# Designing a minibinder against the copper chaperone CopZ

Target, CopZ from Ornithinibacillus (possibly one domain of the protein): MEQTISLEIKGMHCPNCPAKIERSLTKLDGVSKVEVYYEEENGFVTFDPSKVDVVHIINRISKLGFDATTKVTNQA

Starting binder, 76 residues: SPYSYEAYLPMAKALIREVASEAGITLSEAQIEKVADKLIDKESDLYKIFEREGLSEEEARKVKKKVILEIIKRVQ

In silico complex, binder last:
Amino acid sequence: MEQTISLEIKGMHCPNCPAKIERSLTKLDGVSKVEVYYEEENGFVTFDPSKVDVVHIINRISKLGFDATTKVTNQA
Amino acid sequence: SPYSYEAYLPMAKALIREVASEAGITLSEAQIEKVADKLIDKESDLYKIFEREGLSEEEARKVKKKVILEIIKRVQ
């Protein structure tokens, strides 16, 4: 069953950085959809948790030279 | 998104085909994909050059076309 996570992504200093991240993540087995937004500095990844996990996704982005963290909802 | 990989790839392939045609080089679809794959890895470096040199879009396109030609020669 697929999950979608939201990421903050820092270090995208060129307009083609989203495309690079999307291409790299889509190559991972278990990743079915990747949307990275340059000006918003964020992204959304849909994946099969039996094949790939969030740590692997974050590490792949780190290897490309970017800094990804999961978005955290503030608690009142 | 104009920065997505889905938006990037057809534009990159179109420019690759233009460069190949101007040089009289015939590329297979597999070769065009390989050139695009190598080009995306160079896009951040190219962007830094374009910004540092203050290149117009026309000037930046000419520089990118020279880089694409060098990649084409390596893929052959």

The site on CopZ centered on a loop carrying C14 and P15 and the following helix, which presented N16, A19, K20, E22, R23 and K27. The binder met it with an N-terminal loop and its first two helices. All structures and binding effects described here were computed, not measured in a laboratory.

## 1. Position 44, S to E

Replacing S with E at position 44, in the binder's second helix, was predicted to be beneficial. Serine had touched only the target's C14, whereas glutamate also reached C17, so its extra length may have helped. The replacement was carried forward.

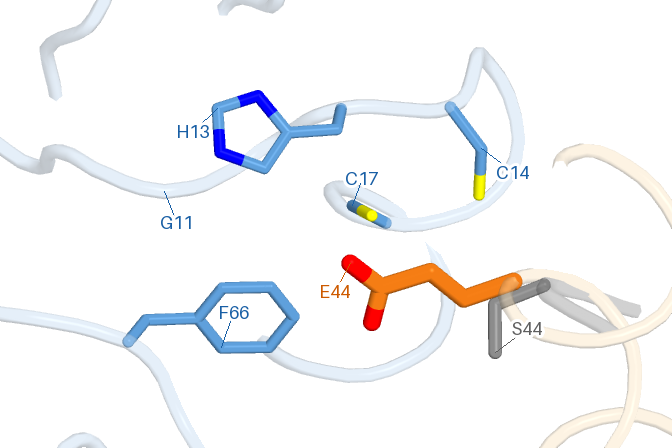
S to E at position 44 near target C14 and C17, with the old side chain gray, the new one orange and target residues blue. Throughout, dashed lines are the polar contacts of just the one model drawn; the description keeps to bonds found in a majority of the models.

## 2. Position 5, Y to W

The mutant with Y to W at position 5, in the first helix, ranked better and became the best design so far. Both residues packed against target A19 and R23 and made a backbone hydrogen bond to E22. Elsewhere, R23 lost its contact with binder I40 and a salt bridge with binder D41. The contacts alone did not explain the gain, though the larger ring may have covered the target helix more fully.

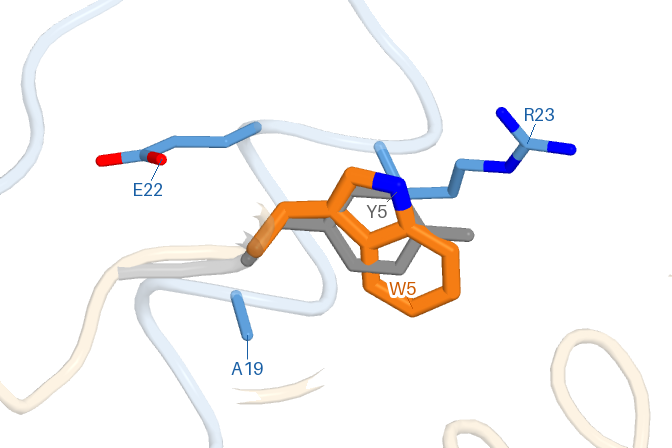
Y to W at position 5, with target A19, E22 and R23.

## 3. Position 40, I to M

Changing I to M at position 40, in the second helix, gave a poorer predicted binder. Methionine kept isoleucine's contacts with target A19 and K20 and added R23, which also gained a backbone hydrogen bond with binder D37 and a salt bridge with D41. Since added contacts did not help, isoleucine's compact, branched shape may simply have fitted better. I40 stayed.

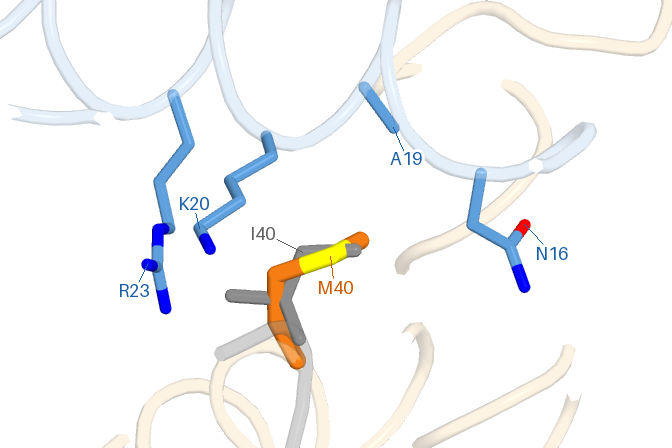
I to M at position 40, beside target A19, K20 and R23.

## 4. Position 5, W to Q

W to Q at position 5 was predicted to be strongly deleterious. The mutant could not be placed reliably on the target, so its contacts were unknown. A smaller, polar amide was probably a poor substitute for an aromatic ring lying over target A19 and R23.

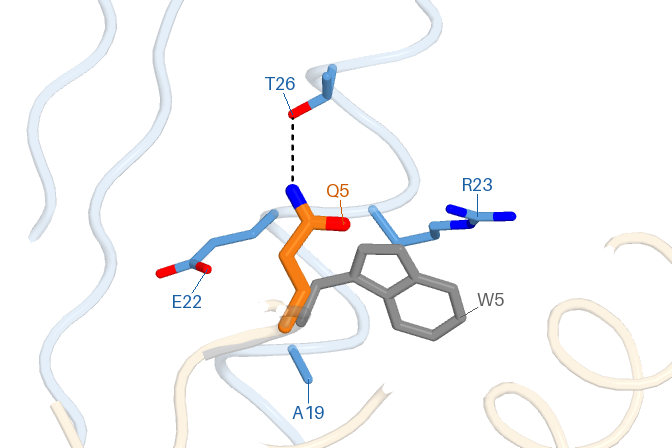
W to Q at position 5, with target A19, E22, R23 and T26.

## 5. Position 44, E to D

The replacement of E with D at position 44 was predicted to be neutral. The shorter acid still touched target C14 and gave up C17, but formed a salt bridge with K20. These changes may have offset each other, and E44 was retained.

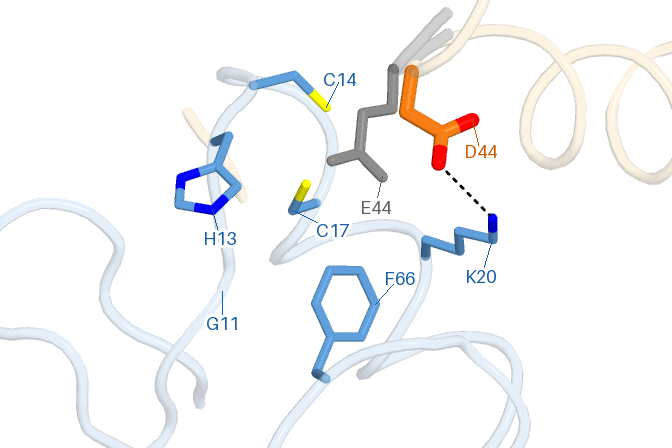
E to D at position 44, near target C14, C17 and K20.

## 6. Position 41, D to M

With D to M at position 41, in the second helix, the design became a better predicted binder. Aspartate had only grazed target K20, while methionine packed against both K20 and L64. A long nonpolar side chain plausibly suited leucine and the hydrocarbon stem of lysine. Salt bridges also appeared from binder E33 to target R23 and from binder E44 to target K20, and may have contributed. This mutant, carrying E44, W5 and M41, was now the best design so far.

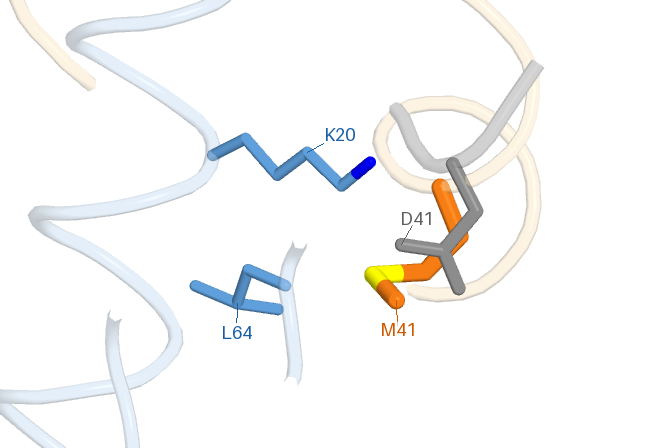
D to M at position 41, facing target K20 and L64.

## 7. Position 44, E to P

Exchanging E for P at position 44 left the ranking about the same. Proline lost the salt bridge but packed against target C14, C17 and K20, and binder M41 gained a backbone hydrogen bond with K20. A negative charge was apparently not essential here, although proline offered no reason to displace E44.

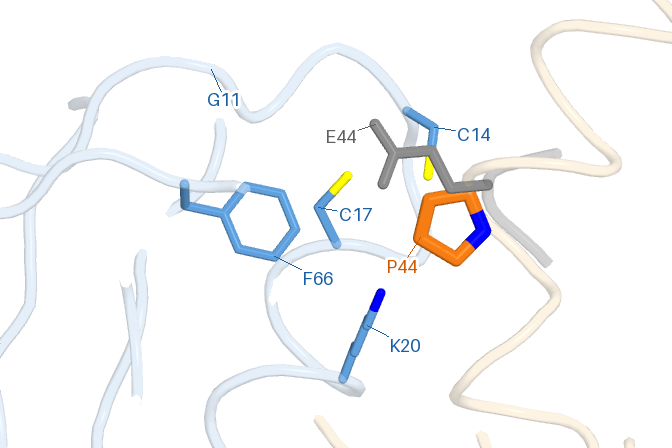
E to P at position 44, among target C14, C17 and K20.

## 8. Position 43, E to Q

E to Q at position 43, in the second helix, ranked far worse. Glutamine still lay against target N16 but lost glutamate's hydrogen bond to it. The two side chains are nearly the same size, which suggested that the carboxylate, a stronger hydrogen bond acceptor, was what mattered.

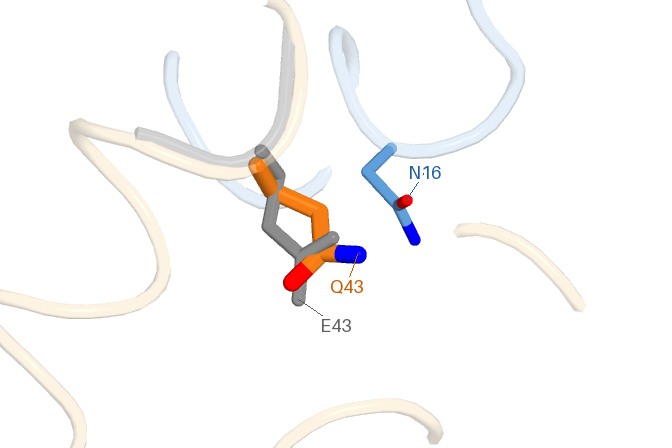
E to Q at position 43, next to target N16.

## 9. Position 47, Y to F

Y to F at position 47, in the second helix, had essentially no predicted effect. Either ring rested on target C14 and P15, so the tyrosine hydroxyl appeared dispensable. The design kept Y47.

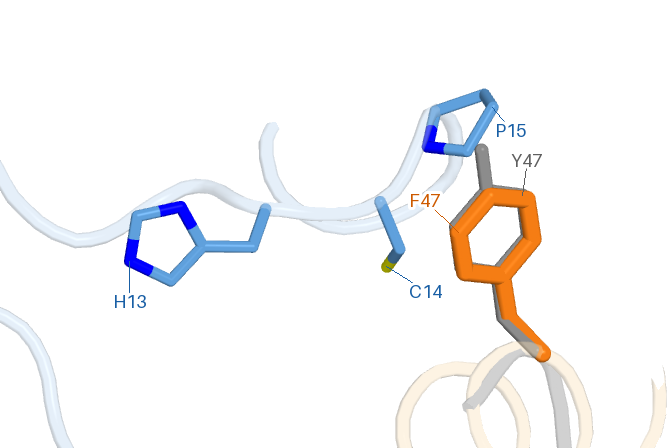
Y to F at position 47, with target H13, C14 and P15.

## 10. Position 44, E to L

Replacing E with L at position 44 produced a much poorer predicted binder. Leucine kept target C14 and C17 and reached F66, while binder Y47 picked up target H13, but the link to K20 disappeared. Proline had also lacked a charge, so the loss may instead have reflected leucine's bulk or its failure to touch K20.

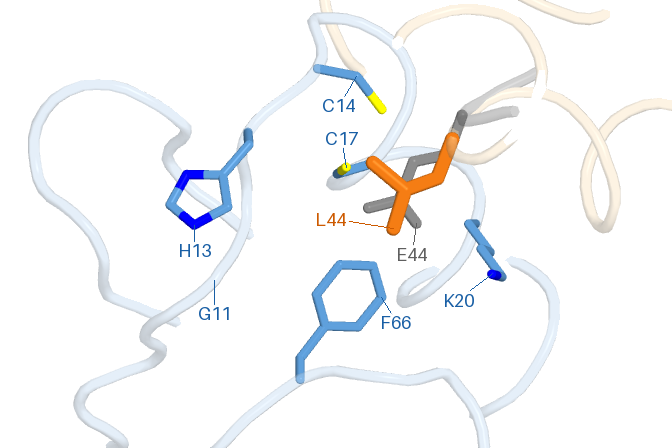
E to L at position 44, near target C14, C17, K20 and F66.

## 11. Position 44, E to N

The mutant carrying E to N at position 44 ranked far worse. Asparagine touched only target C14, losing both C17 and K20, and binder W5 no longer packed on target A19. Aspartate, of similar size, had been tolerated before M41 was introduced, perhaps because it engaged K20 where asparagine did not.

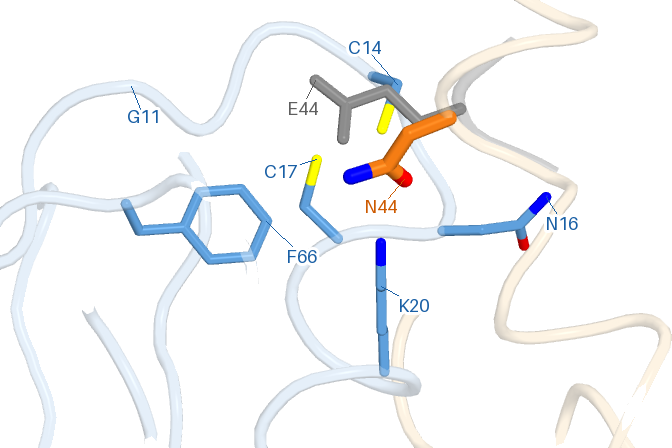
E to N at position 44, near target C14, C17 and K20.

## 12. Position 40, I to L

A large predicted penalty followed I to L at position 40. Like methionine, leucine kept target A19 and K20 and added R23, so missing contacts were not the explanation. Leucine has isoleucine's size but branches farther from the backbone, which pointed to shape as the likely cause.

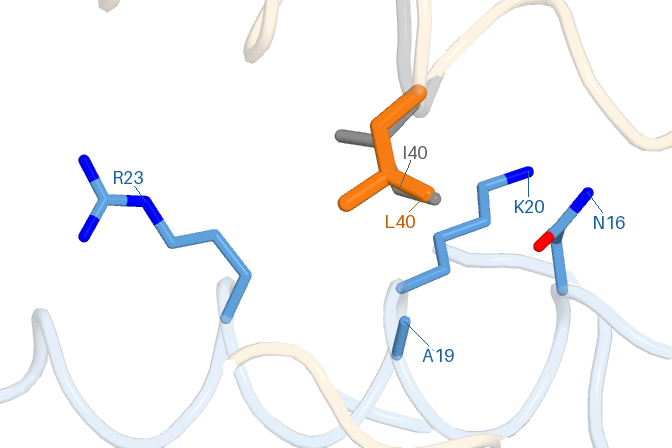
I to L at position 40, beside target A19, K20 and R23.

## 13. Position 40, I to Q

I to Q at position 40 ranked far worse, and no dependable model of the complex emerged. Glutamine offered neither the shape nor the nonpolar surface that isoleucine had set against target A19 and K20, and either loss could have been responsible.

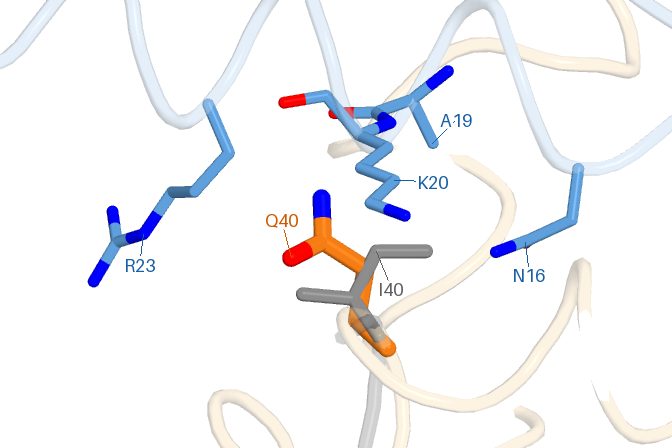
I to Q at position 40, with target N16, A19, K20 and R23.

## 14. Position 41, M to G

Changing M to G at position 41 was predicted to be deleterious. Glycine lost target L64 and scarcely met K20, much like the original aspartate. This supported a role for methionine's packing, although glycine may also have made the helix less stable.

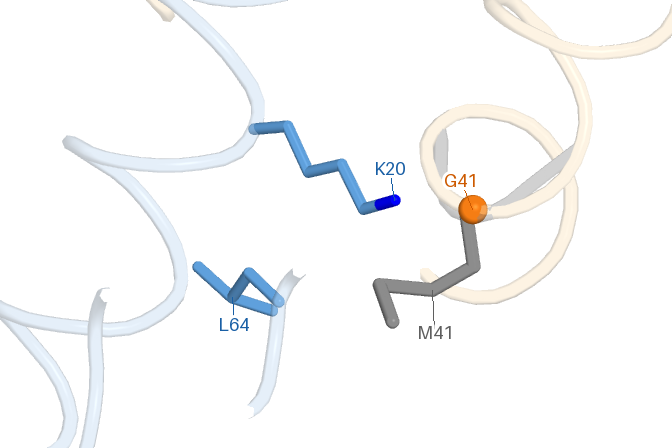
M to G at position 41, facing target K20 and L64.

## 15. Position 8, Y to V

The replacement of Y with V at position 8, in the first helix, gave a far poorer predicted binder. Valine still met target A19 but fell short of N16, and binder E43 also stopped packing against N16. The large ring therefore seemed to support a cluster of contacts around that asparagine.

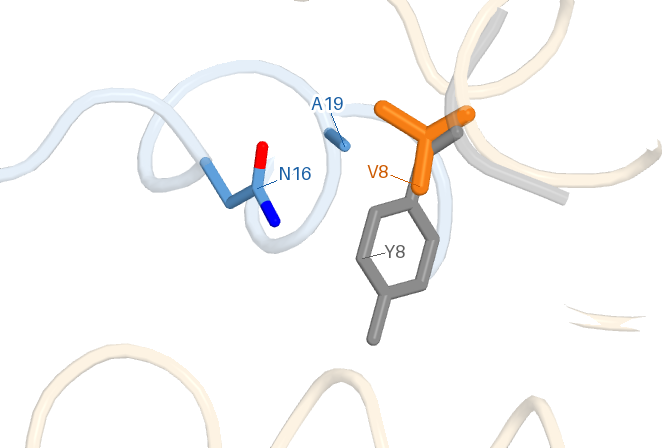
Y to V at position 8, with target N16 and A19.

## 16. Position 47, Y to I

Y to I at position 47 was predicted to be highly deleterious. Isoleucine retained target C14 but lost P15. Because phenylalanine had been tolerated, the position probably needed a flat aromatic face, which commonly stacks well on proline.

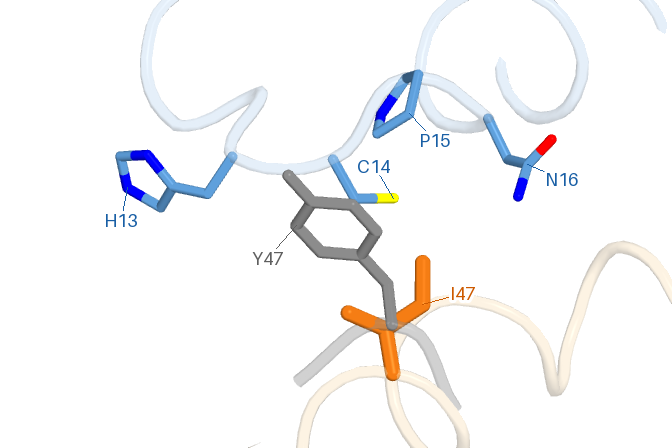
Y to I at position 47, near target C14 and P15.

## 17. Position 37, D to V

With D to V at position 37, in the second helix, the mutant ranked far worse and its placement on the target was uncertain. Aspartate had formed salt bridges with target R23 and K27. Valine cannot pair with those positive charges, which was the likeliest reason for the drop.

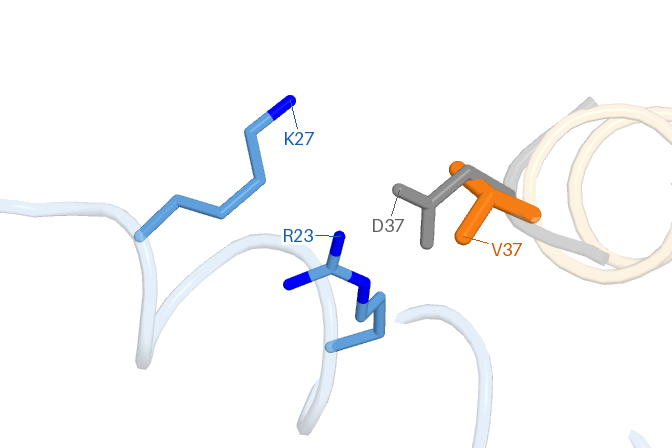
D to V at position 37, opposite target R23 and K27.

## The final design

The best design overall was mutant 6, which combined S to E at position 44, Y to W at position 5 and D to M at position 41. It ranked far better than the start, and its interface was predicted with confidence.

Final binder: SPYSWEAYLPMAKALIREVASEAGITLSEAQIEKVADKLIMKEEDLYKIFEREGLSEEEARKVKKKVILEIIKRVQ

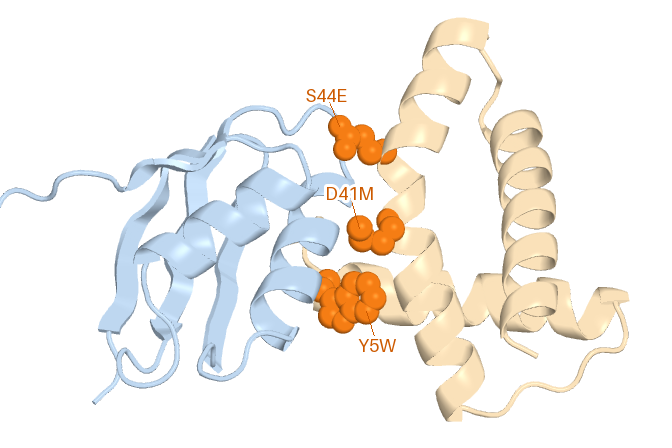
The whole final complex, with the target pale blue, the binder pale orange and the side chains that differ from the start as orange spheres.

## What the predictions favored

The predictions favored aromatic rings at three binder positions: W5 over target A19 and R23, Y8 against N16 and A19, and Y or F at 47 on C14 and P15. Smaller, nonaromatic replacements were costly at each. In the middle of the interface they favored isoleucine at 40, against target A19 and K20, where even methionine and leucine were worth avoiding. Position 41 did best with a long nonpolar side chain reaching target K20 and L64, and less well with aspartate or glycine.

Acids were preferred at binder position 37, paired with target R23 and K27, and at 43, hydrogen bonded to N16, while valine and glutamine, respectively, fared badly. Position 44, beside the target's cysteines and K20, accepted glutamate, aspartate or proline. Serine ranked lower there, and leucine and asparagine were the replacements to avoid. Binder S1, Y3 and E33 also contacted the target but were never varied, so their preferences remained unknown.